# Mutating a nanobody against 4a-hydroxytetrahydrobiopterin dehydratase

The target is 4a-hydroxytetrahydrobiopterin dehydratase from Actinomycetes, possibly a single domain of the protein. Its site is a helical surface that mixes nonpolar side chains with histidines and charged residues. The binder is a nanobody (VHH) of 118 residues. Every structure and binding outcome here is a computer prediction, with nothing measured.

Target sequence: MADELTPLTDPEIDERLKDLPGWSRAGDEITRTFSIRYHGGVALIVHVADIERLIGHHADIDLRRGSVRFGITTHDVGHKLTEADFDLARRIDGVAAAHGAV

Starting binder sequence: EVQLQASGGGLVQPGGSLRLSCAASGIILSKSGLSWYRQAPGKQREVVATILTSGGTFYQDSVEGRFTISRDMAKNTVYLQMNSLKPEDTAVYFCNALGLLPGVEAYWGQGTQVTVSS

Backbone model:
């Protein structure tokens, strides 16, 4: 595996985003918003937070009535995108699907 | 290699009880959360109950108060006690540790059929 904390180039970022429908890039952050009822969103967030603690990488999370937004960047390398950001995005997608978030 | 083996399903009358077991290998339950899922014919797989690494538990609204998730750390096993079973609980039940391993989406057990009918 590539070094998860090495900043990715723009072509590498574009390549990874092709496999992550629903995620988009905003500068040096990737983000996705899921539609899910409020209490389902709480359960999703707690499940994701448990995973984040185990892998040591965290997203910014915004819970709203009807949605949850995740924003991911790697603070350790000056807020640049790394493989760790995309790895977490893939994990979030799997968990979100299991919780019925779209 | 992670392996999750669900067992304990069967045919039961409405109001009955079953206890499902999920034997895990390749993961350590104190370092990994685990969830029970179910899939009825023609429906998407849905989360039923989750036990976090902290021991905290969450339940789908339709089963709260009737189902209890628990774990036995010595046996590296997670359980789902299902009481007051209803026909709508009929499904194949799975256990999984979603989000645990880098680069993989899920390791699904074989599942165990639960059928609730008179």
């Amino acid at each position: 595996m590539a070094d998860e904390l090495t900043p990715l180039t723009d072509p590498e970022i574009d390549e990874r985003l092709k496999d992550l429908p629903g995620w988009s890039r905003a500068g040096d952050e990737i983000t996705r918003t899921f539609s899910i009822r409020y209490h389902g969103g709480v359960a999703l967030i707690v499940h994701v937070a448990d995973i984040e603690r185990l892998i040591g990488h965290h997203a910014d999370i915004d819970l709203r009535r009807g949605s949850v937004r995740f924003g991911i960047t790697t603070h350790d390398v000056g807020h640049k995108l790394t493989e760790a950001d995309f790895d977490l995005a893939r994990r979030i997608d799997g968990v979100a699907a299991a919780h019925g978030a779209v | 290699e992670v392996q999750l083996q669900a067992s304990g399903g069967g045919l039961v009358q409405p109001g009955g009880s079953l206890r499902l077991s999920c034997a895990a290998s390749g993961i350590i339950l104190s370092k990994s959360g685990l969830s029970w899922y179910r899939q009825a014919p023609g429906k998407q797989r849905e989360v039923v109950a989750t036990i976090l690494t902290s021991g905290g538990t969450f339940y789908q609204d339709s089963v709260e108060g009737r189902f209890t998730i628990s774990r036995d750390m010595a046996k590296n096993t997670v359980y789902l006690q299902m009481n007051s079973l209803k026909p709508e609980d009929t499904a194949v039940y799975f256990c999984n540790a979603l989000g645990l391993l880098p680069g993989v989406e899920a390791y699904w057990g074989q599942g165990t059929q639960v059928t609730v009918s008179s």

In the starting model, the binder's CDR2 loop sets L52 against target V46 and D50, and F58 against V46. Binder T53 hydrogen-bonds to target D50 and R53 and rests on L54. In CDR3, L98 meets target V95, while G99, L100 and L101 make backbone hydrogen bonds to target R91 and P102 lies against it. From the framework, Y37 touches target A98, and V47 shares a backbone hydrogen bond with A98 and contacts H99.

Each variant is made from, and compared with, the best design so far, called the parent.

1. Would you expect G33T to destabilise the binder–target complex? Prediction: Yes, the complex is likely destabilised. G33 in CDR1 only grazes target D50, and with threonine there the binder has no reliable placement. Glycine has no side chain and allows unusual backbone angles, so threonine may crowd or strain the loop. G33 stays.

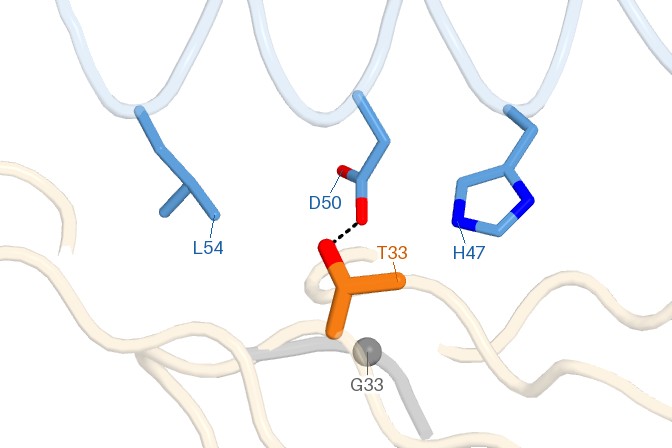
G33T with target H47, D50 and L54, showing the old residue in gray, the new side chain in orange and target residues in blue. Only one of the repeated predictions is pictured each time, with dashes for its possible hydrogen bonds; a bond that most other predictions lack is treated as absent in the text.

2. Verdict on L52T? Prediction: Beneficial. In CDR2, leucine lies against target V46 and D50, whereas threonine keeps only D50. Elsewhere, binder F58 reaches target V42, framework D61 meets target H39, and L98 gains a backbone hydrogen bond to target H47. A smaller, polar side chain may suit the aspartate and let the rest of the binder settle closer. This variant becomes the parent.

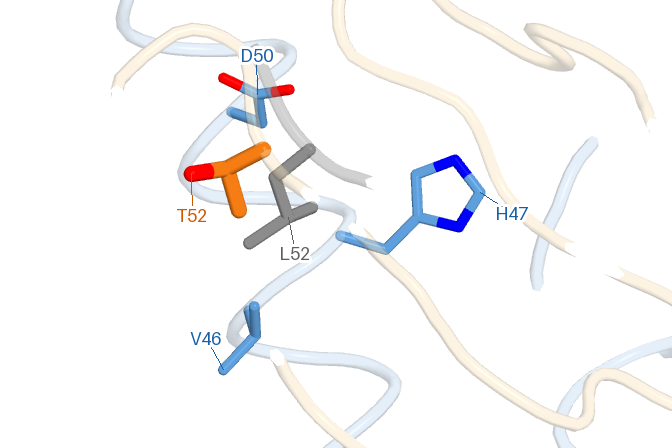
L52T with target V46, H47 and D50.

3. Tighter or looser binding after F58Y? Prediction: Neither, really. F58 in CDR2 rests on target V42 and V46, while tyrosine only skims V46. The added hydroxyl seems to offer nothing to this nonpolar patch, though the reduced contact carries no clear cost. The parent keeps F58.

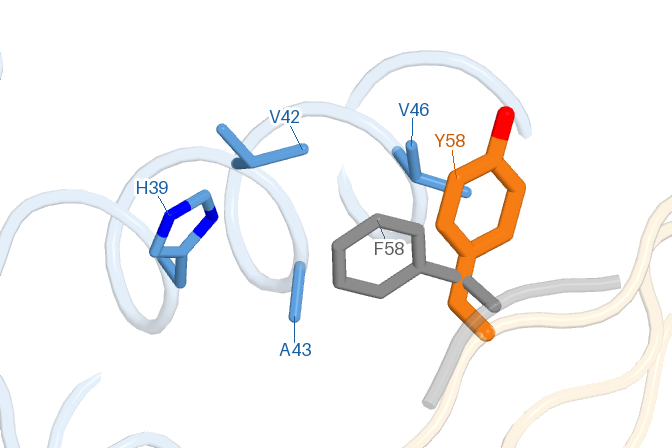
F58Y with target H39, V42, A43 and V46.

4. Is the G99S variant predicted to be an improvement on the parent? Prediction: No, a large step backward. G99 in CDR3 makes a backbone hydrogen bond to target R91, and the serine variant cannot be placed with confidence. The loop may need glycine's flexibility or small size to present its backbone. The mutation is dropped.

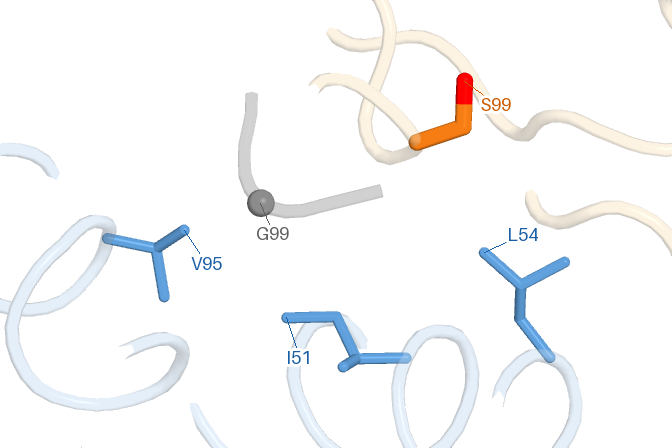
G99S laid onto the parent's pose, with target I51, L54 and V95.

5. Would the L98F variant hurt the binder's grip on the target? Prediction: Yes, it is expected to weaken binding greatly. L98 in CDR3 hydrogen-bonds through its backbone to target H47 and sits against V95. With phenylalanine, no convincing complex emerges, suggesting that the rigid ring is too bulky for this spot. L98 stays.

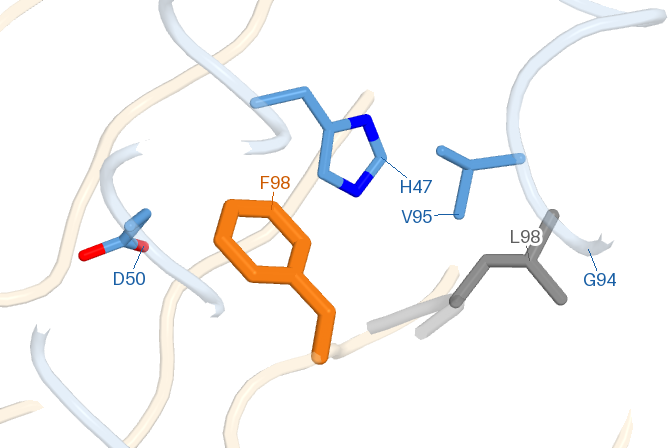
L98F laid onto the parent's pose, with target H47, D50, G94 and V95.

6. Would you expect S35R to destabilise the complex? Prediction: Yes, it is likely destabilised severely. S35 in CDR1 makes only faint contact with target H47, and arginine leaves the binding arrangement uncertain. There may be no room for a long, charged side chain between the two proteins here. The parent is unchanged.

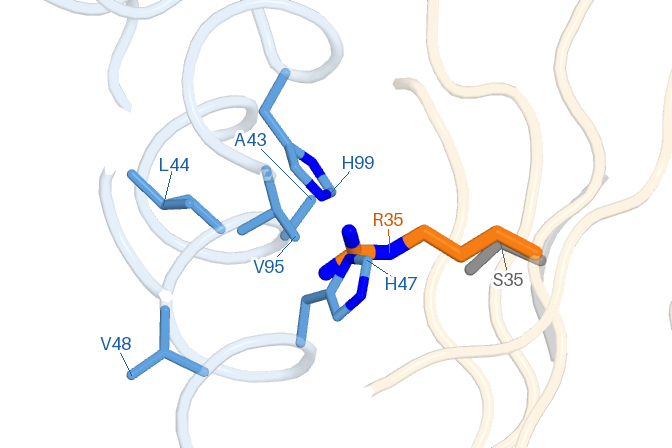
S35R laid onto the parent's pose, with target A43, H47, V95 and H99.

7. Verdict on G99W? Prediction: Strongly detrimental. The parent's backbone hydrogen bond from G99 to target R91 gives way to a model with no dependable interface. Since both small serine and large tryptophan do badly, this CDR3 position probably depends on glycine itself. G99 is retained.

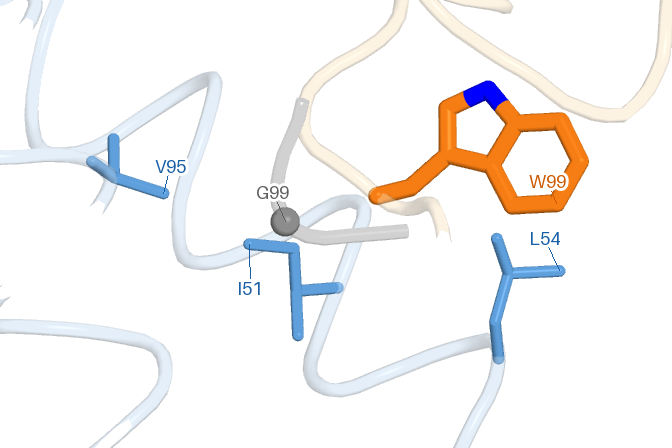
G99W with target I51, L54 and V95.

8. Tighter or looser binding after S32N? Prediction: Looser. S32 in CDR1 has no consistent contact with the target. Asparagine brushes target L54, but binder D61 loses its contact with target H39. The larger side chain may tilt the binder while gaining little locally. S32 stays.

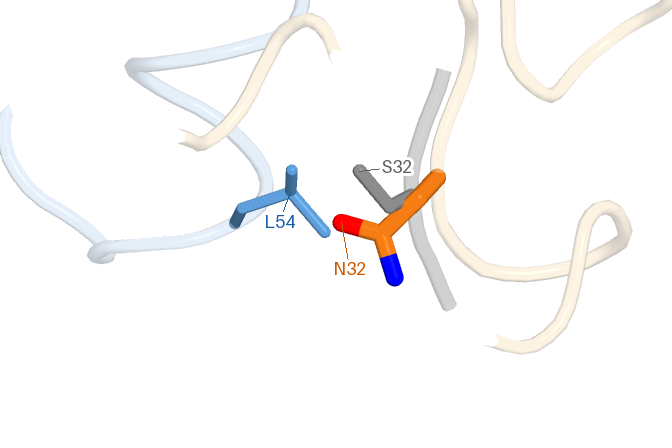
S32N with target L54.

9. Is K31L predicted to improve on the parent? Prediction: No, a step backward. Lysine and leucine both just graze target L54 from CDR1, so the nonpolar replacement gains no packing. Binder F58 also parts from target V42, but F58Y gives up that contact without harm, so the contacts do not fully explain the result. K31 stays.

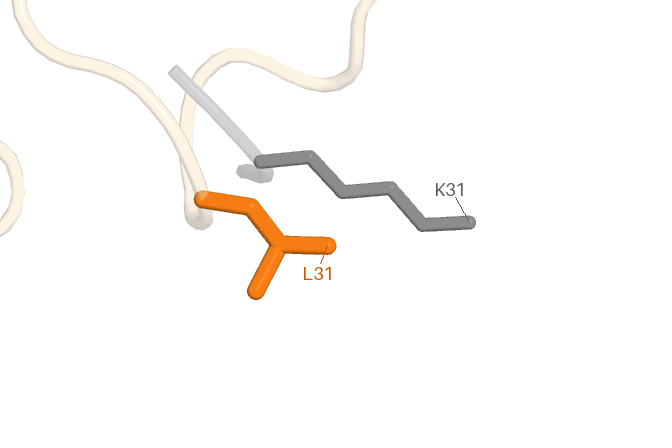
K31L, with no target residue near enough to be drawn.

10. Would L98I hurt the binder's grip on the target? Prediction: Yes, modelled binding is much weaker. Leucine engages target H47 and V95, whereas the isoleucine variant finds no trustworthy fit. Isoleucine is the same size but branches next to the backbone. Together with L98F, this suggests that the CDR3 position needs leucine's shape as well as its nonpolar character. L98 is kept.

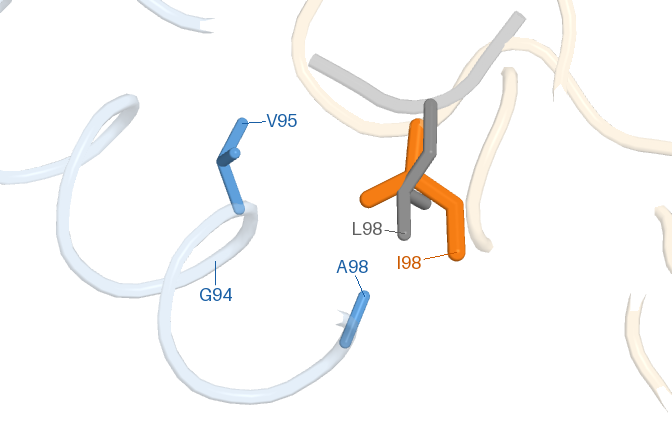
L98I with target G94, V95 and A98.

11. Would you expect S54P to destabilise the complex? Prediction: No, the complex is likely stabilised. Binder S54 in CDR2 hardly reaches target R53, while proline rests against it. Binder T53 also regains the contact with target L54 seen in the starting model. Proline's ring offers a nonpolar surface and restricts the backbone, which may hold the loop in a useful shape. The new parent carries L52T+S54P.

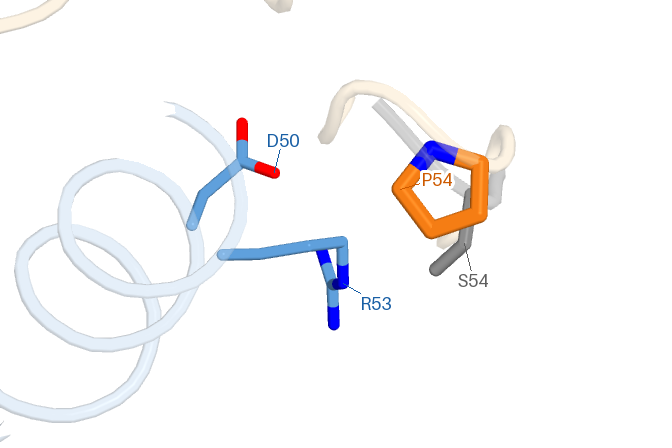
S54P with target D50 and R53.

12. Verdict on T52N? Prediction: Detrimental. Both side chains contact target D50, but with asparagine, binder T53 loses target L54 and F58 loses target V42 and A43. The longer amide may shift CDR2 along the helix, so that the cost appears away from the mutated residue. T52 stays.

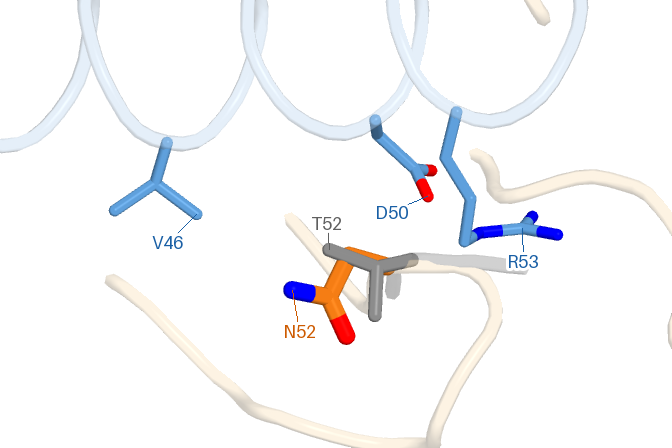
T52N with target V46, D50 and R53.

13. Tighter or looser binding after T53N? Prediction: Much looser. T53 in CDR2 hydrogen-bonds to target D50 through both backbone and side chain, and leans on L54. The asparagine variant has no credible docked arrangement. Although asparagine can also donate hydrogen bonds, it probably cannot match the placement of threonine's hydroxyl and methyl groups. T53 is retained.

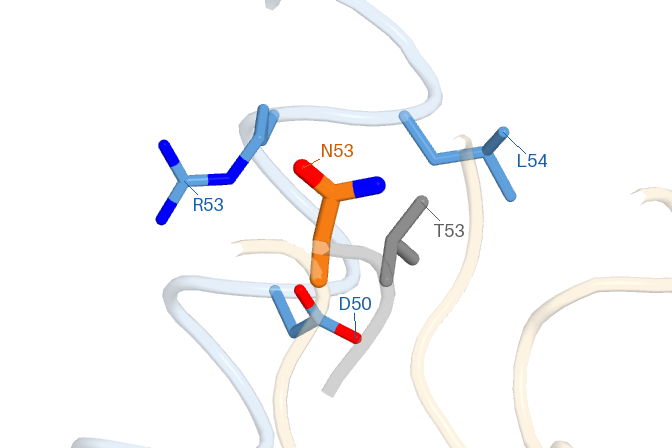
T53N with target D50, R53 and L54.

14. Is the L100Q variant predicted to be an improvement on the parent? Prediction: No, roughly equal. In this parent, L100 in CDR3 lies against target D50, I51 and L54. Glutamine keeps I51 and L54, hydrogen-bonds to D50 and makes a backbone hydrogen bond to R91. However, binder T53 loses target L54 and L98 loses target G94. The gains and losses appear to cancel, and L100 stays.

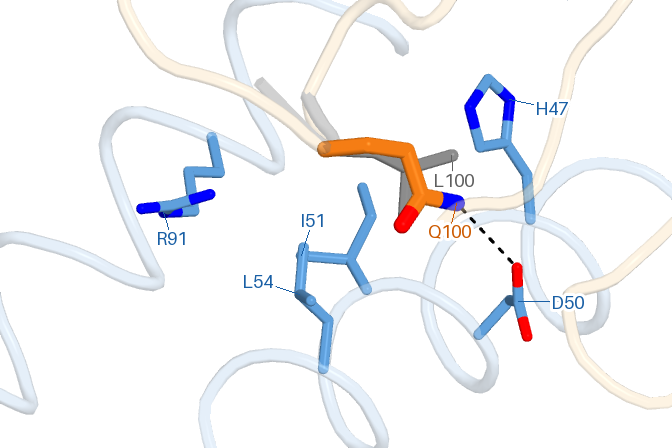
L100Q with target H47, D50, I51, L54 and R91.

15. Would T53W hurt the binder's grip on the target? Prediction: Yes, computed binding weakens sharply. Tryptophan lies against target D50 and R53, giving up threonine's hydrogen bonds to D50 and its contact with L54. Binder K31 and G33 gain backbone hydrogen bonds to target R53 and D50 respectively, while T52 loses target D50 and F58 loses target V42. As with T53N, threonine's compact geometry seems hard to replace. The mutation is dropped.

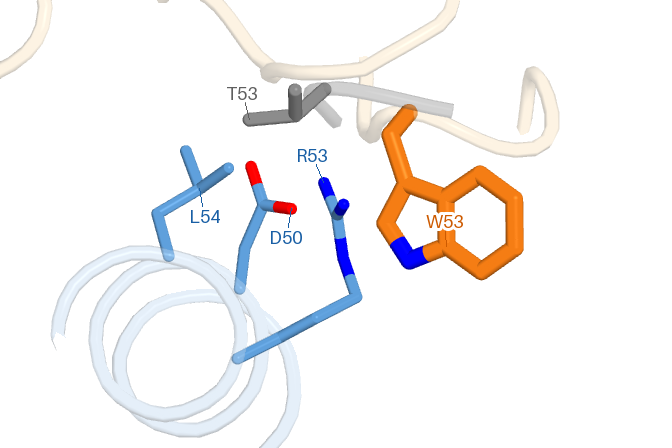
T53W with target D50, R53 and L54.

16. Would you expect L100R to destabilise the complex? Prediction: Yes, it is likely destabilised. Leucine touches target D50, I51 and L54, but arginine finds no lasting partner, even with the aspartate nearby. Binder T52 moves from target D50 to V46, L98 trades target G94 for packing against H47 and D50, and T53 loses target L54. Because neutral glutamine is tolerated, arginine's length or its positive charge near target R91 may be the difficulty. L100 is kept.

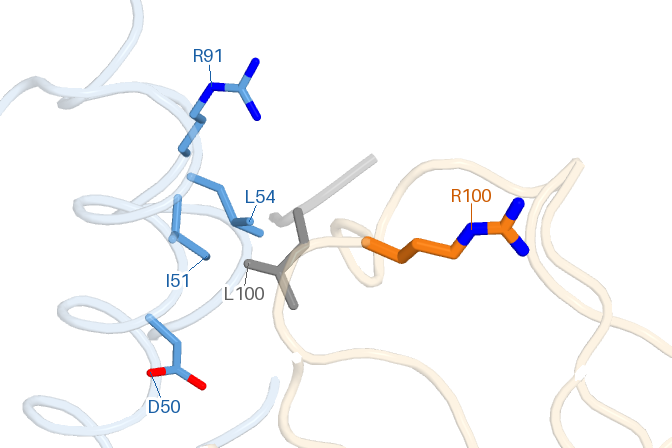
L100R with target D50, I51, L54 and R91.

17. Verdict on T52Y? Prediction: Strongly detrimental. Threonine sits against target D50, whereas tyrosine leaves the binder without a well-defined position. Leucine, asparagine and tyrosine all fare worse than threonine, which suggests limited space at this point in CDR2. T52 stays.

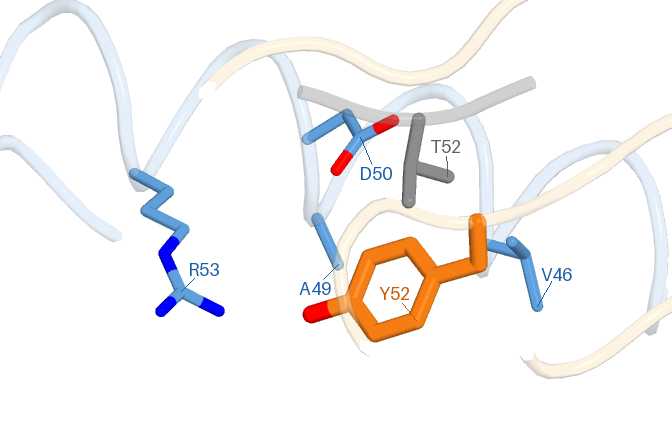
T52Y with target V46, A49, D50 and R53.

18. Tighter or looser binding after S32T? Prediction: Neither, really. In this parent, S32 lightly brushes target L54, and threonine does the same. Binder T53 loses its contact with L54 at no evident cost. This edge of CDR1 seems to accept a small hydroxyl side chain more readily than asparagine. The parent is unchanged.

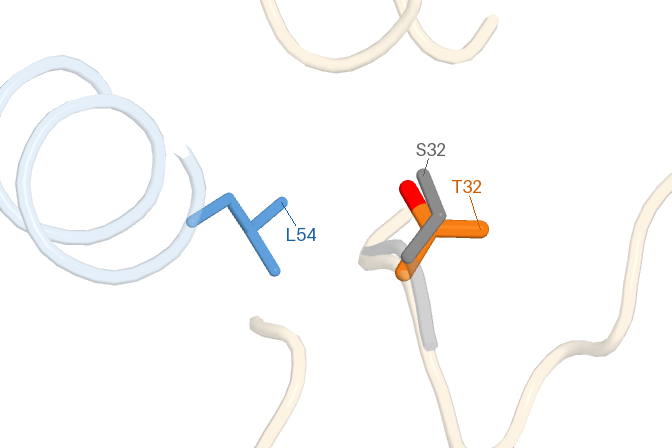
S32T with target L54.

19. Is F58I predicted to improve on the parent? Prediction: Yes, an improvement. Phenylalanine and isoleucine both contact target V42, A43 and V46 from CDR2, so the contacts alone do not explain the gain. A branched aliphatic side chain may nest among these small nonpolar residues better than the flat ring of phenylalanine or tyrosine. The mutation is carried forward.

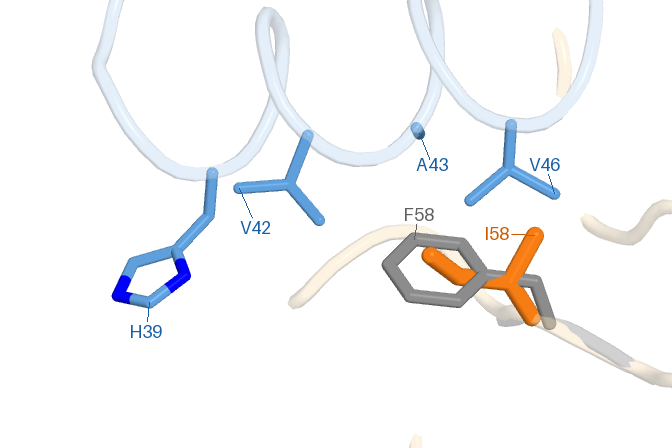
F58I with target H39, V42, A43 and V46.

The best design overall is L52T+S54P+F58I. It is predicted to bind far better than the starting nanobody, and its interface is modelled with confidence.

Final binder sequence: EVQLQASGGGLVQPGGSLRLSCAASGIILSKSGLSWYRQAPGKQREVVATITTPGGTIYQDSVEGRFTISRDMAKNTVYLQMNSLKPEDTAVYFCNALGLLPGVEAYWGQGTQVTVSS

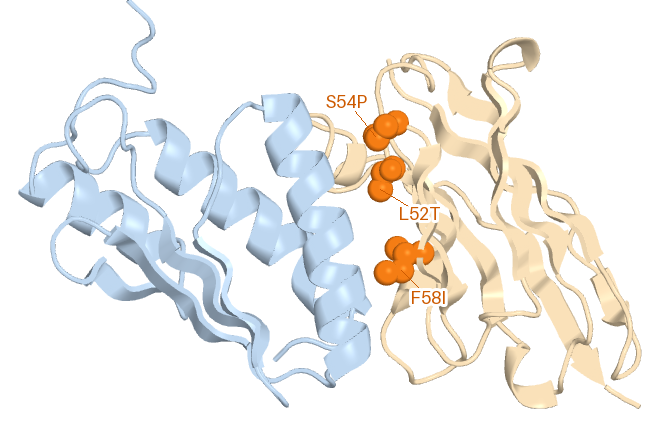
The whole final complex, with the target in pale blue, the binder in pale orange and the side chains of L52T+S54P+F58I as orange spheres.

For this target, the predictions favor a compact CDR2 lying along the helical surface from target V42 to L54. That means a small threonine at binder position 52 beside target D50, a threonine at 53 to hydrogen-bond to that aspartate, a proline at 54 against target R53, and an aliphatic isoleucine at 58 on target V42, A43 and V46.

In CDR3, they favor leucine at 98 by target H47, G94 and V95, and glycine at 99 with its backbone bonded to target R91. Position 100 takes an uncharged leucine or glutamine against target D50, I51 and L54. Framework Y37 and V47 meet the target around A98, and D61 meets target H39, though no variant tests these positions.

The predictions argue most strongly against replacing binder T53, L98 or G99, and against arginine at 35 or tyrosine at 52. They also disfavor T52N, L100R and the CDR1 mutations K31L, S32N and G33T, so even a position that hardly touches this target should not be assumed free to change.